# Interface mutations in a minibinder against the RQC P-site tRNA stabilizing factor

Target, the RQC P-site tRNA stabilizing factor from the Terrabacteria group: MRLDRYLKVSRLIKRRSVAKEVADGGSIFVNGRVAKPSTEVKIGDELELKLGRNIIGVKVVLLLDHADVLQAEEMYEILYQESMTERRS

Starting minibinder, 92 residues: SEADLLLYLVKNDSEGYDEWVDRQFEKVENASFEEAKKIIRKLAEKLYEDDEEMRKEHLLDIENAKSKEDLRETLNAVITLGVFHLKSKANQ

Co-folded model of the target and the binder:
């Protein structure tokens, strides 16, 4: 499944256009490597999303072509969330 | 409150949640750069009322934004992390 579609369906990024912008900006990593909007996502992949000053790590648990909000939450497991502010401890 | 409405939508009204999200993005897209900053700032204040640290971080992202594209990315972050925050709080 394309990264930009996965992010939209899972609602981790609310708009596919925003997913493309964030990925093209180098702010999304798949298994530690910078990803493109077209990067293939598989179950078990670890994603890191830089959303402003916040970094969220998720594990891909389920791939759905269509999902409501509750099903979308089942698509991933949150691994970590951290801030890039001066107090990073 | 806006936070209570958002939490209700996420739990009970998936279509209403998506429509609410679309409306936030439309407001930002239709506004001037400075008005868009005010819209997102107001939303962050409402969603993170009990989390001063996250609220301040989003406010910094808004003030550092250089384009409408930056603001759309910030709006996405405010909503996405806001949903996580509100659901985490509700499960306590």
């Amino acid at each position: 499944m394309r990264l930009d579609r996965y992010l939209k369906v899972s609602r981790l990024i609310k708009r596919r256009s925003v997913a493309k912008e964030v990925a093209d900006g180098g702010s999304i990593f798949v298994n530690g490597r910078v990803a493109k909007p077209s990067t293939e996502v598989k179950i078990g992949d670890e994603l890191e999303l830089k959303l402003g000053r916040n970094i969220i790590g998720v594990k891909v648990v389920l791939l759905l072509d269509h999902a409501d909000v509750l099903q979308a939450e089942e698509m991933y497991e949150i691994l970590y969330q951290e801030s890039m502010t001066e107090r990073r401890s | 409150s806006e936070a209570d409405l958002l939490l209700y939508l996420v739990k009970n009204d998936s279509e209403g949640y998506d429509e609410w999200v679309d409306r936030q993005f439309e407001k930002v897209e239709n506004a001037s750069f400075e008005e868009a900053k005010k819209i997102i700032r107001k939303l962050a204040e409402k969603l993170y009322e009990d989390d001063e640290e996250m609220r301040k971080e989003h406010l910094l992202d808004i003030e550092n934004a250089k384009s409408k594209e930056d603001l759309r990315e910030t709006l996405n972050a405010v909503i996405t992390l806001g949903v996580f925050h509100l659901k985490s709080k509700a499960n306590q």

The binder met the target with three helices. Helix 2 lay against the basic target residues R11, K14 and R15 and reached V69. Helix 4 faced target R53 and N54. Helix 5 ran from target E21 across a largely hydrophobic surface that included L12, L51, I56, Y76 and I78.

All structures and binding effects described here were predicted computationally, and none is an experimental finding. Each candidate was compared with its parent, the best design at that point.

## 1. Positions 25 and 84

The first candidate combined F to W at position 25 with F to R at position 84. Binder F25 had rested against target K14 and R15, and binder F84 against target I56, Y76 and I78. The predicted effect on binding was strongly unfavorable, and the parent was kept.

Binder W25 exchanged target K14 for V18. Binder R84 hydrogen-bonded to target Q81 but left I56 and Y76, so reduced hydrophobic coverage may have contributed.

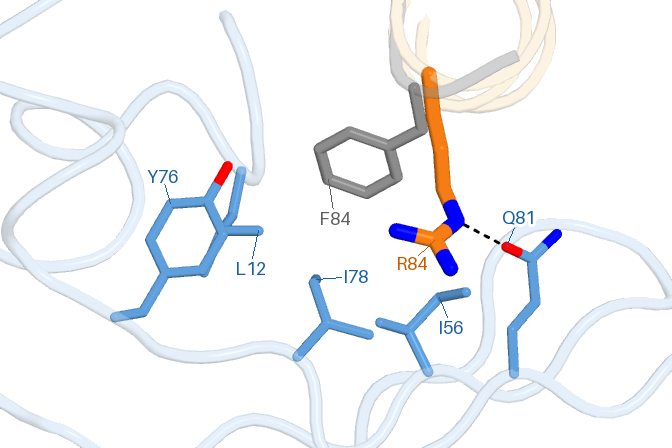
F to R at position 84, with the old side chain in gray, the new in orange, and target I56, Y76, I78 and Q81 in blue. Dashes in these pictures mark polar contacts in a single prediction; the text goes by what most predictions agree on, which may be fewer bonds.

## 2. Positions 14, 54 and 69

The mutations were S to V at position 14, M to S at position 54 and E to R at position 69. The original residues had, respectively, hydrogen-bonded to the target V69 backbone, touched target N54 and sat beside the like-charged target E21. This candidate's modelled binding was weaker than the parent's.

Valine, lacking a hydroxyl, lost the hydrogen bond, and binder S54 made no lasting contact. These losses possibly outweighed a new bond from binder R69 to the target E21 backbone.

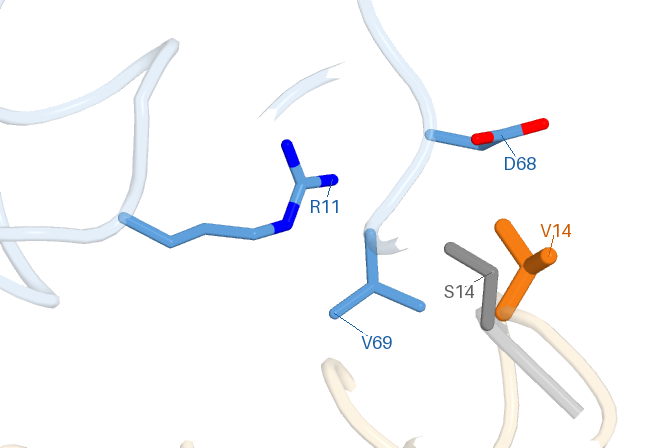
S to V at position 14, beside target R11, D68 and V69.

## 3. Positions 25 and 73

F to Y at position 25 accompanied E to R at position 73. The phenylalanine had touched target K14 and R15, and the glutamate had lain on target V22, near E21. Set against the parent, the candidate was inferior in predicted binding.

Tyrosine preserved the ring's contacts, and binder R73 formed a salt bridge with target E21. The contacts did not explain the decline.

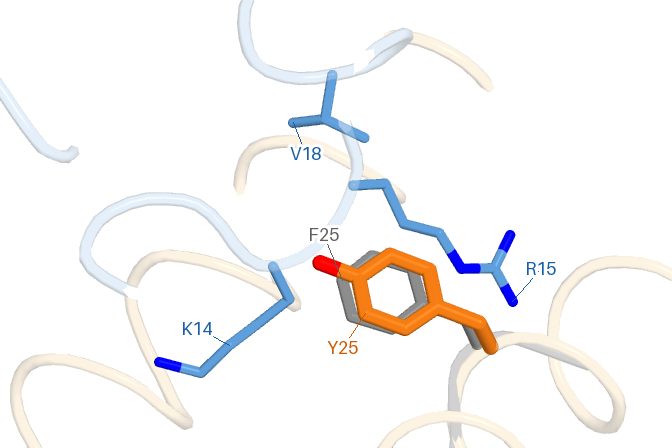
F to Y at position 25, with target K14, R15 and V18.

## 4. Positions 61 and 72

This candidate carried D to S at position 61 and R to H at position 72. Binder D61 had hydrogen-bonded to the target R53 backbone, and binder R72 had paired with target E21. Computed binding improved, and the candidate became the parent.

Both new residues only grazed the target, while binder E29 gained a salt bridge to target R15. Smaller side chains may have let the binder settle differently, although neither mutation was tested alone.

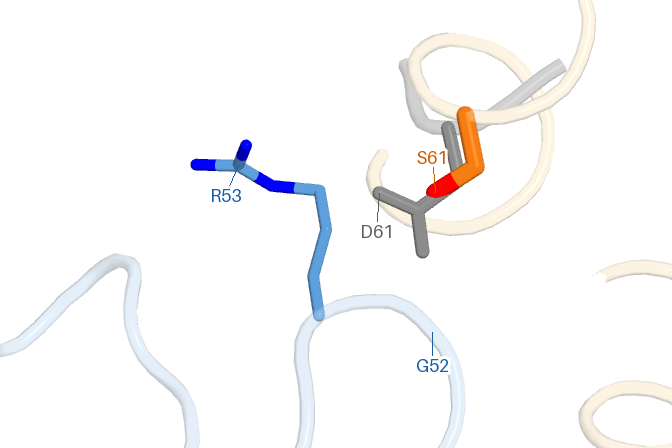
D to S at position 61, near target G52 and R53.

## 5. Positions 26 and 80

E to D at position 26 was paired with T to V at position 80. The glutamate had brushed target R15, while the threonine had touched target L12 and L51 and hydrogen-bonded to the L12 backbone. The complex was expected to form less readily, so the parent stayed.

Binder D26 remained marginal. Binder V80 retained only target L51, and binder I79 lost target K14. Valine resembles threonine in size, which suggested that the missing hydroxyl mattered.

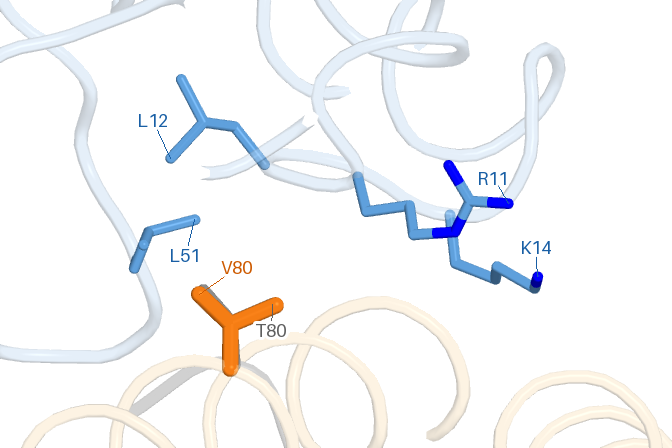
T to V at position 80, among target L12, K14 and L51.

## 6. Positions 25 and 52

F to Y at position 25 recurred, now with E to K at position 52. Binder F25 had contacted target K14 and R15, whereas binder E52 had no stable partner. The predicted effect was neutral, and neither mutation was retained.

Tyrosine kept the same contacts, and lysine stayed off the interface. This tolerance hinted that binder R73 had been the liability in candidate 3, though the parents differed.

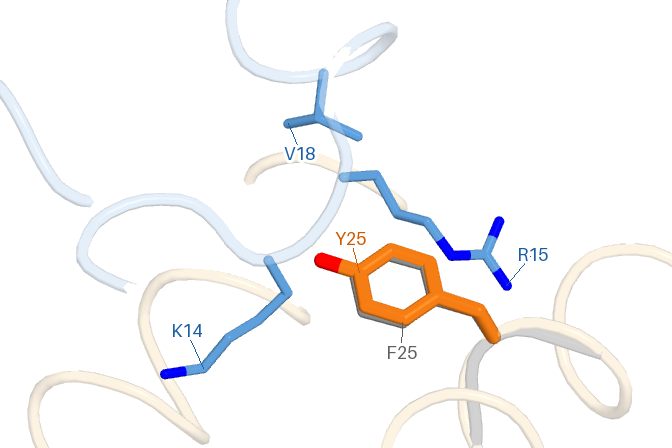
F to Y at position 25, alongside target K14, R15 and V18.

## 7. Positions 25 and 81

The mutations were F to R at position 25 and L to F at position 81. Binder F25 had lain against target K14 and R15, and binder L81 against target L51, N54 and I56. This variant's computed binding was far weaker than the parent's.

The binder adopted a different pose, with its R25 disengaged and its F81 on target D4, L7, K8 and I13. Charge repulsion at the basic loop and crowding by the larger ring were both plausible causes.

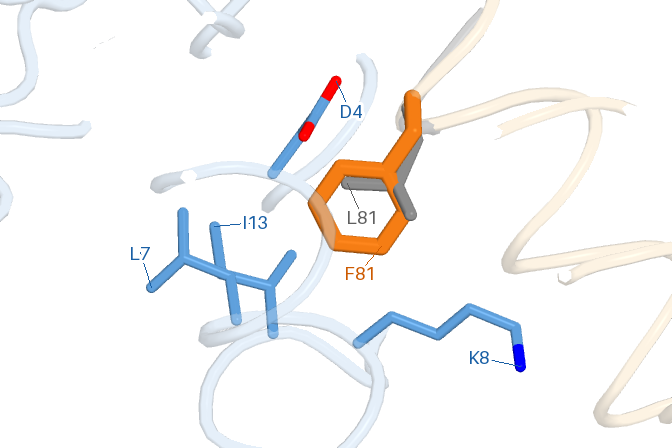
L to F at position 81, with the old binder overlaid on the new pose, near target D4, L7, K8 and I13.

## 8. Positions 69 and 79

E to D at position 69 came with I to K at position 79. The original residues had touched target E21 and K14, respectively. Compared with the parent, the candidate was markedly inferior in modelled binding.

Neither replacement held a contact, the pose shifted, and binder helix 2 lost interactions with target K14 and R15. A lysine placed beside target K14 may have repelled that loop.

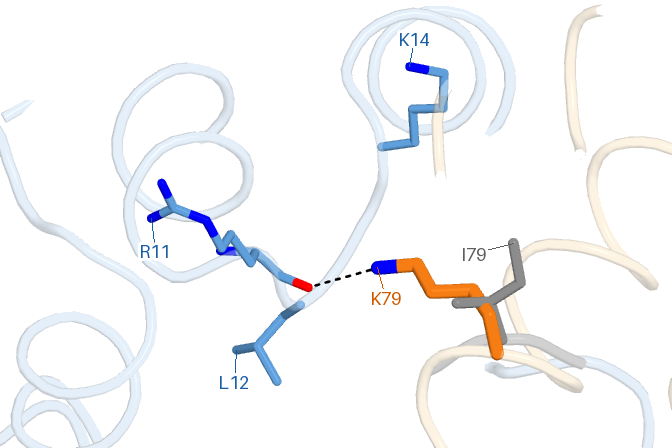
I to K at position 79, with target R11, L12 and K14.

## 9. Positions 11, 26 and 64

This candidate combined K to Q at position 11, E to D at position 26 and N to E at position 64. Binder K11 had skimmed target L70, binder E26 had skimmed target R15, and binder N64 had no steady partner. Predicted binding improved, and all three mutations were carried forward.

Binder Q11 remained peripheral, but D26 and E64 formed salt bridges with target R15 and R53, respectively. Binder E57 also paired with target R53. Better charge matching around these arginines probably helped.

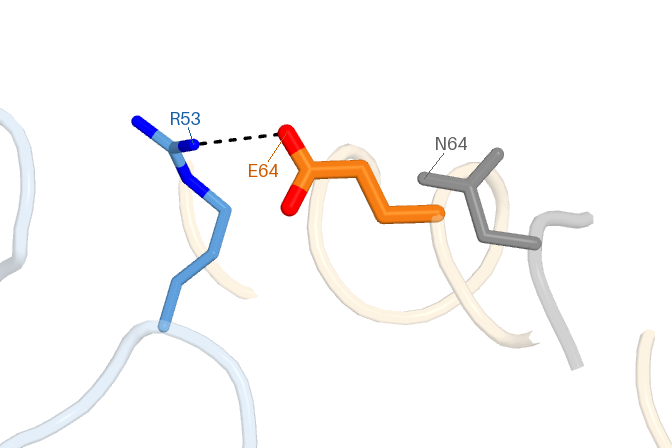
N to E at position 64, beside target R53.

## 10. Positions 29, 58 and 64

The mutations were E to N at position 29, H to D at position 58 and E to Q at position 64. In the parent, E29 had no stable contact, H58 hydrogen-bonded to target N54, and E64 paired with target R53. The complex was predicted to form less readily.

Binder N29 grazed target R15 and binder D58 kept the hydrogen bond, but the neutral Q64 lost the salt bridge, consistent with a useful role for charge there. Binder T80 also lost its backbone bond to target L12.

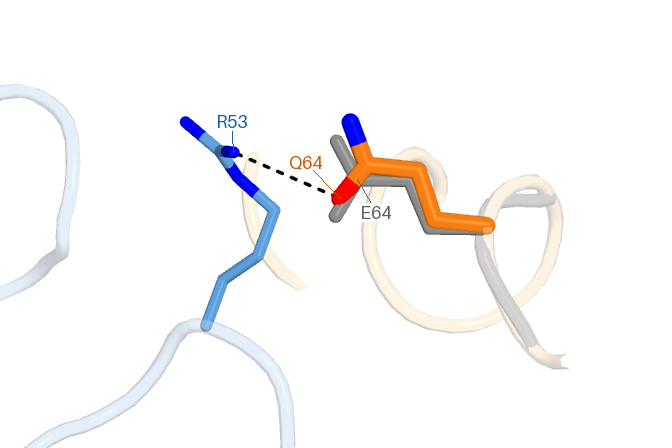
E to Q at position 64, near target R53.

## 11. Positions 25, 77 and 81

F to L at position 25, A to T at position 77 and L to F at position 81 were introduced together. The phenylalanine had covered target K14, R15 and V18, the alanine target L51, and the leucine target N54, I56 and Q81. The computed effect on binding was highly unfavorable.

Binder L25 reached only target R15, binder T77 added target N54, and binder F81 lost target Q81. Thinner packing at the loop or excess bulk on helix 5 could have been responsible.

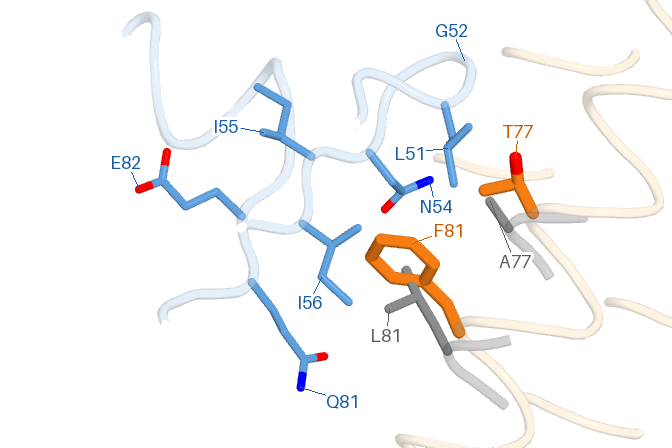
L to F at position 81 and A to T at position 77, with target L51, N54, I56 and Q81.

## 12. Positions 17, 73 and 84

The candidate carried Y to F at position 17, E to I at position 73 and F to A at position 84. The tyrosine had hydrogen-bonded to target K14, the glutamate had touched target V22 and L51, and the phenylalanine target Y76 and I78. Its predicted binding was much weaker than the parent's.

Binder I73 preserved the packing, but F17 lost the hydrogen bond and A84 scarcely reached target I78. As in candidate 1, uncovering the hydrophobic patch was a likely contributor.

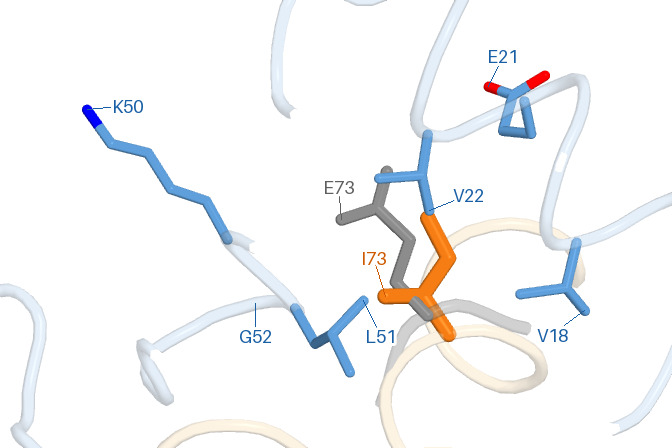
E to I at position 73, near target E21, V22 and L51.

## 13. Positions 10 and 73

V to Y at position 10 accompanied E to Y at position 73. Binder V10 had lightly touched target V69, L70 and E73, while the binder's own E73 had rested on target V22 and L51. Against the parent, modelled binding was far inferior.

Binder Y10 hydrogen-bonded to target E73, and binder Y73 to the target backbone at K50 and G52. Elsewhere, binder E57 lost its salt bridge to target R53. The rings may have disturbed the fit, but the contacts did not readily explain so large a decline.

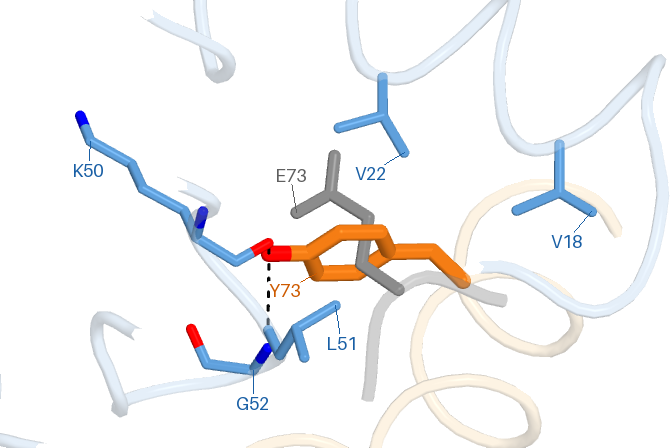
E to Y at position 73, with target V22, K50, L51 and G52.

## 14. Positions 14 and 76

The mutations were S to E at position 14 and N to T at position 76. Both original residues had hydrogen-bonded to the target backbone, serine at V69 and asparagine at L12 and K14. Computed binding deteriorated relative to the parent.

Those bonds disappeared, and binder T76 lay against target I13 and L51. Binder E14 paired with target R11 but approached the acidic D68, which may have offset the gain.

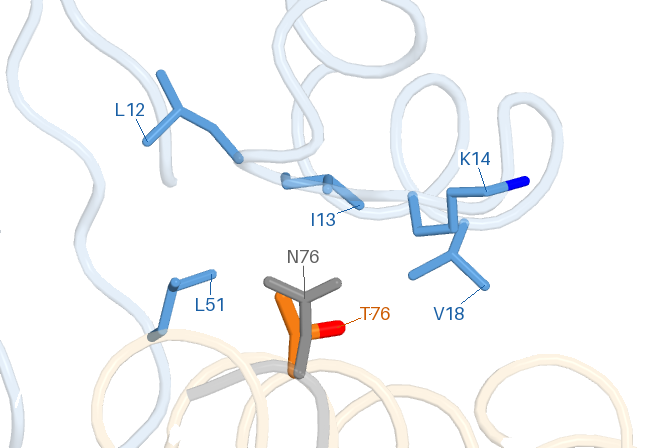
N to T at position 76, among target L12, I13, K14 and L51.

## 15. Positions 69 and 76

E to A at position 69 was combined with N to A at position 76. The glutamate had sat against target E21, and the asparagine had bonded to the target L12 and K14 backbone. The complex was expected to form more readily, and this candidate became the parent.

Binder A69 still touched target E21, now without a like charge. Binder A76 made only slight contact, while binder D22 gained a salt bridge to target K14. Reduced repulsion and rearrangement around K14 may have outweighed the lost hydrogen bonds.

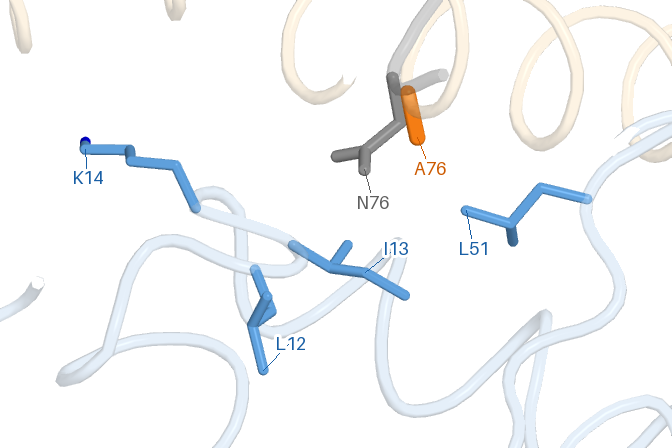
N to A at position 76, beside target L12, I13, K14 and L51.

## 16. Positions 57 and 69

E to S at position 57 came with A to R at position 69. Binder E57 had engaged target R53, S83 and T85, and binder A69 target E21. The predicted effect was neutral, and the parent was kept.

Binder S57 hydrogen-bonded to target N54, while binder K56 and L60 picked up target T85, perhaps compensating for the glutamate. Binder R69 touched target E21 without forming a salt bridge.

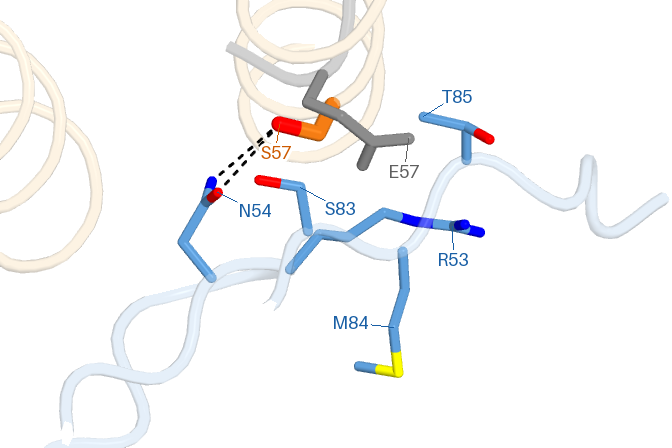
E to S at position 57, with target R53, N54, S83 and T85.

## 17. Positions 18 and 61

The candidate carried D to L at position 18 and S to E at position 61. Binder D18 had paired with target R11, and binder S61 had hydrogen-bonded to the target R53 backbone. Its modelled binding was weaker than the parent's.

The binder docked differently, with its L18 on target K20 and its E61 paired with target K8 and K14. Losing the original polar contacts may have destabilized the earlier arrangement.

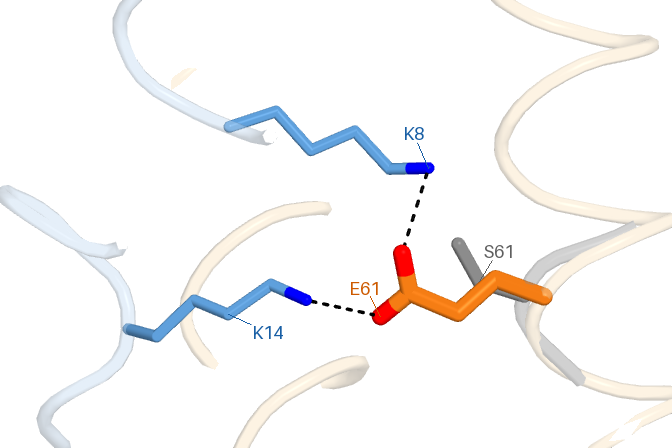
S to E at position 61, with the old binder overlaid on the new pose, near target K8 and K14.

## 18. Positions 14 and 81

S to Y at position 14 was paired with L to Q at position 81. The serine had bonded to the target V69 backbone, and the leucine had contacted target N54, I56 and Q81. Set against the parent, the candidate was greatly inferior in predicted binding.

Tyrosine hydrogen-bonded to target E73 and glutamine to target Q81. These side-chain bonds apparently could not replace the backbone bond and leucine's nonpolar packing.

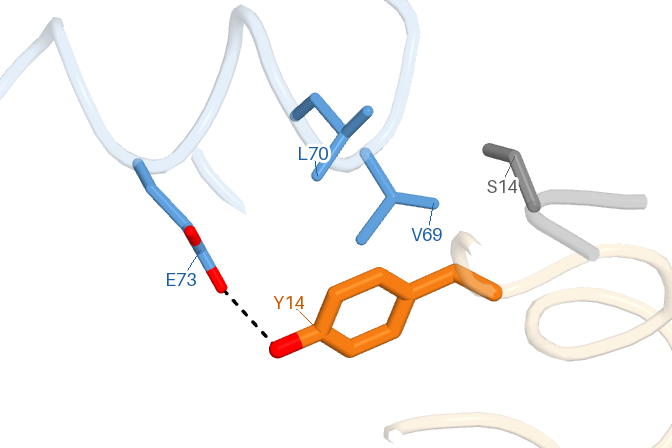
S to Y at position 14, with the old binder overlaid on the new pose, near target V69, L70 and E73.

## 19. Positions 10 and 84

The mutations were V to S at position 10 and F to W at position 84. Binder V10 had grazed target V69, L70 and E73, and binder F84 had covered target Y76 and I78. Computed binding held steady, and the parent was retained.

Binder S10 stayed peripheral. Binder W84 also reached target L12, I56 and Q81 and hydrogen-bonded to Y76. The patch seemed to accept a larger aromatic ring, without evident benefit.

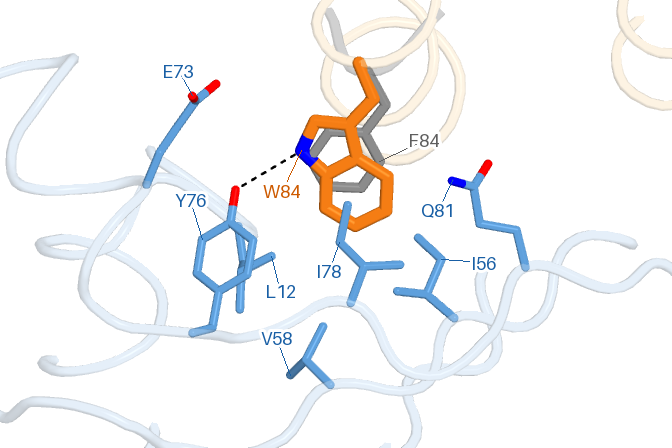
F to W at position 84, among target L12, I56, Y76, I78 and Q81.

## Final design and predicted preferences of the target

Candidate 15 was the best design, with predicted binding far better than that of the starting binder. It accumulated the mutations of candidates 4, 9 and 15, giving binder Q11, D26, S61, E64, A69, H72 and A76.

Final sequence: SEADLLLYLVQNDSEGYDEWVDRQFDKVENASFEEAKKIIRKLAEKLYEDDEEMRKEHLLSIEEAKSKADLHETLAAVITLGVFHLKSKANQ

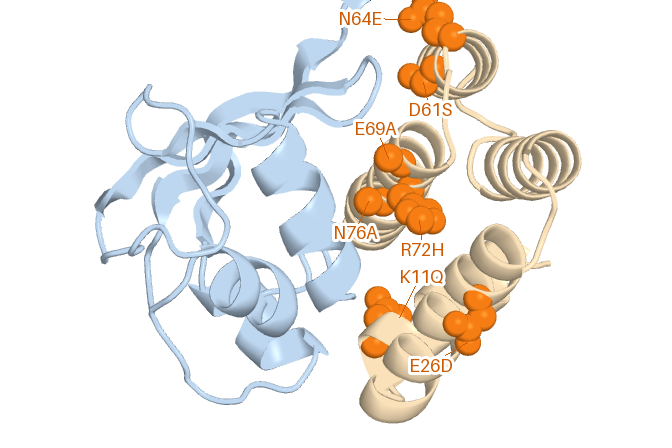
The final complex, with the target in pale blue, the binder in pale orange, and side chains that differ from the start as orange spheres.

Because mutations always came in groups, preferences at single positions remained inferences. The predictions favored acidic side chains facing the target's basic loops: binder D18 at target R11, binder D22, D26 and E29 around target K14 and R15, and binder E64 at target R53. They also favored small hydroxyl residues bonded to the target backbone, with binder S14, S61 and T80 meeting target V69, R53 and L12, respectively.

For packing, the predictions favored phenylalanine or tyrosine at binder position 25, leucine at 81 against target I56, and phenylalanine or tryptophan at 84 against target Y76 and I78. Alanine sufficed at binder positions 69 and 76, and serine was tolerated at 57.

The predictions disfavored candidates that put positive charge at binder position 25 or 79, removed the ring at 25 or 84, or replaced binder S14, E73 or L81. New hydrogen bonds and salt bridges often appeared in poorer candidates, so the favored route was to add charge complementarity while preserving the existing pose and hydrophobic packing.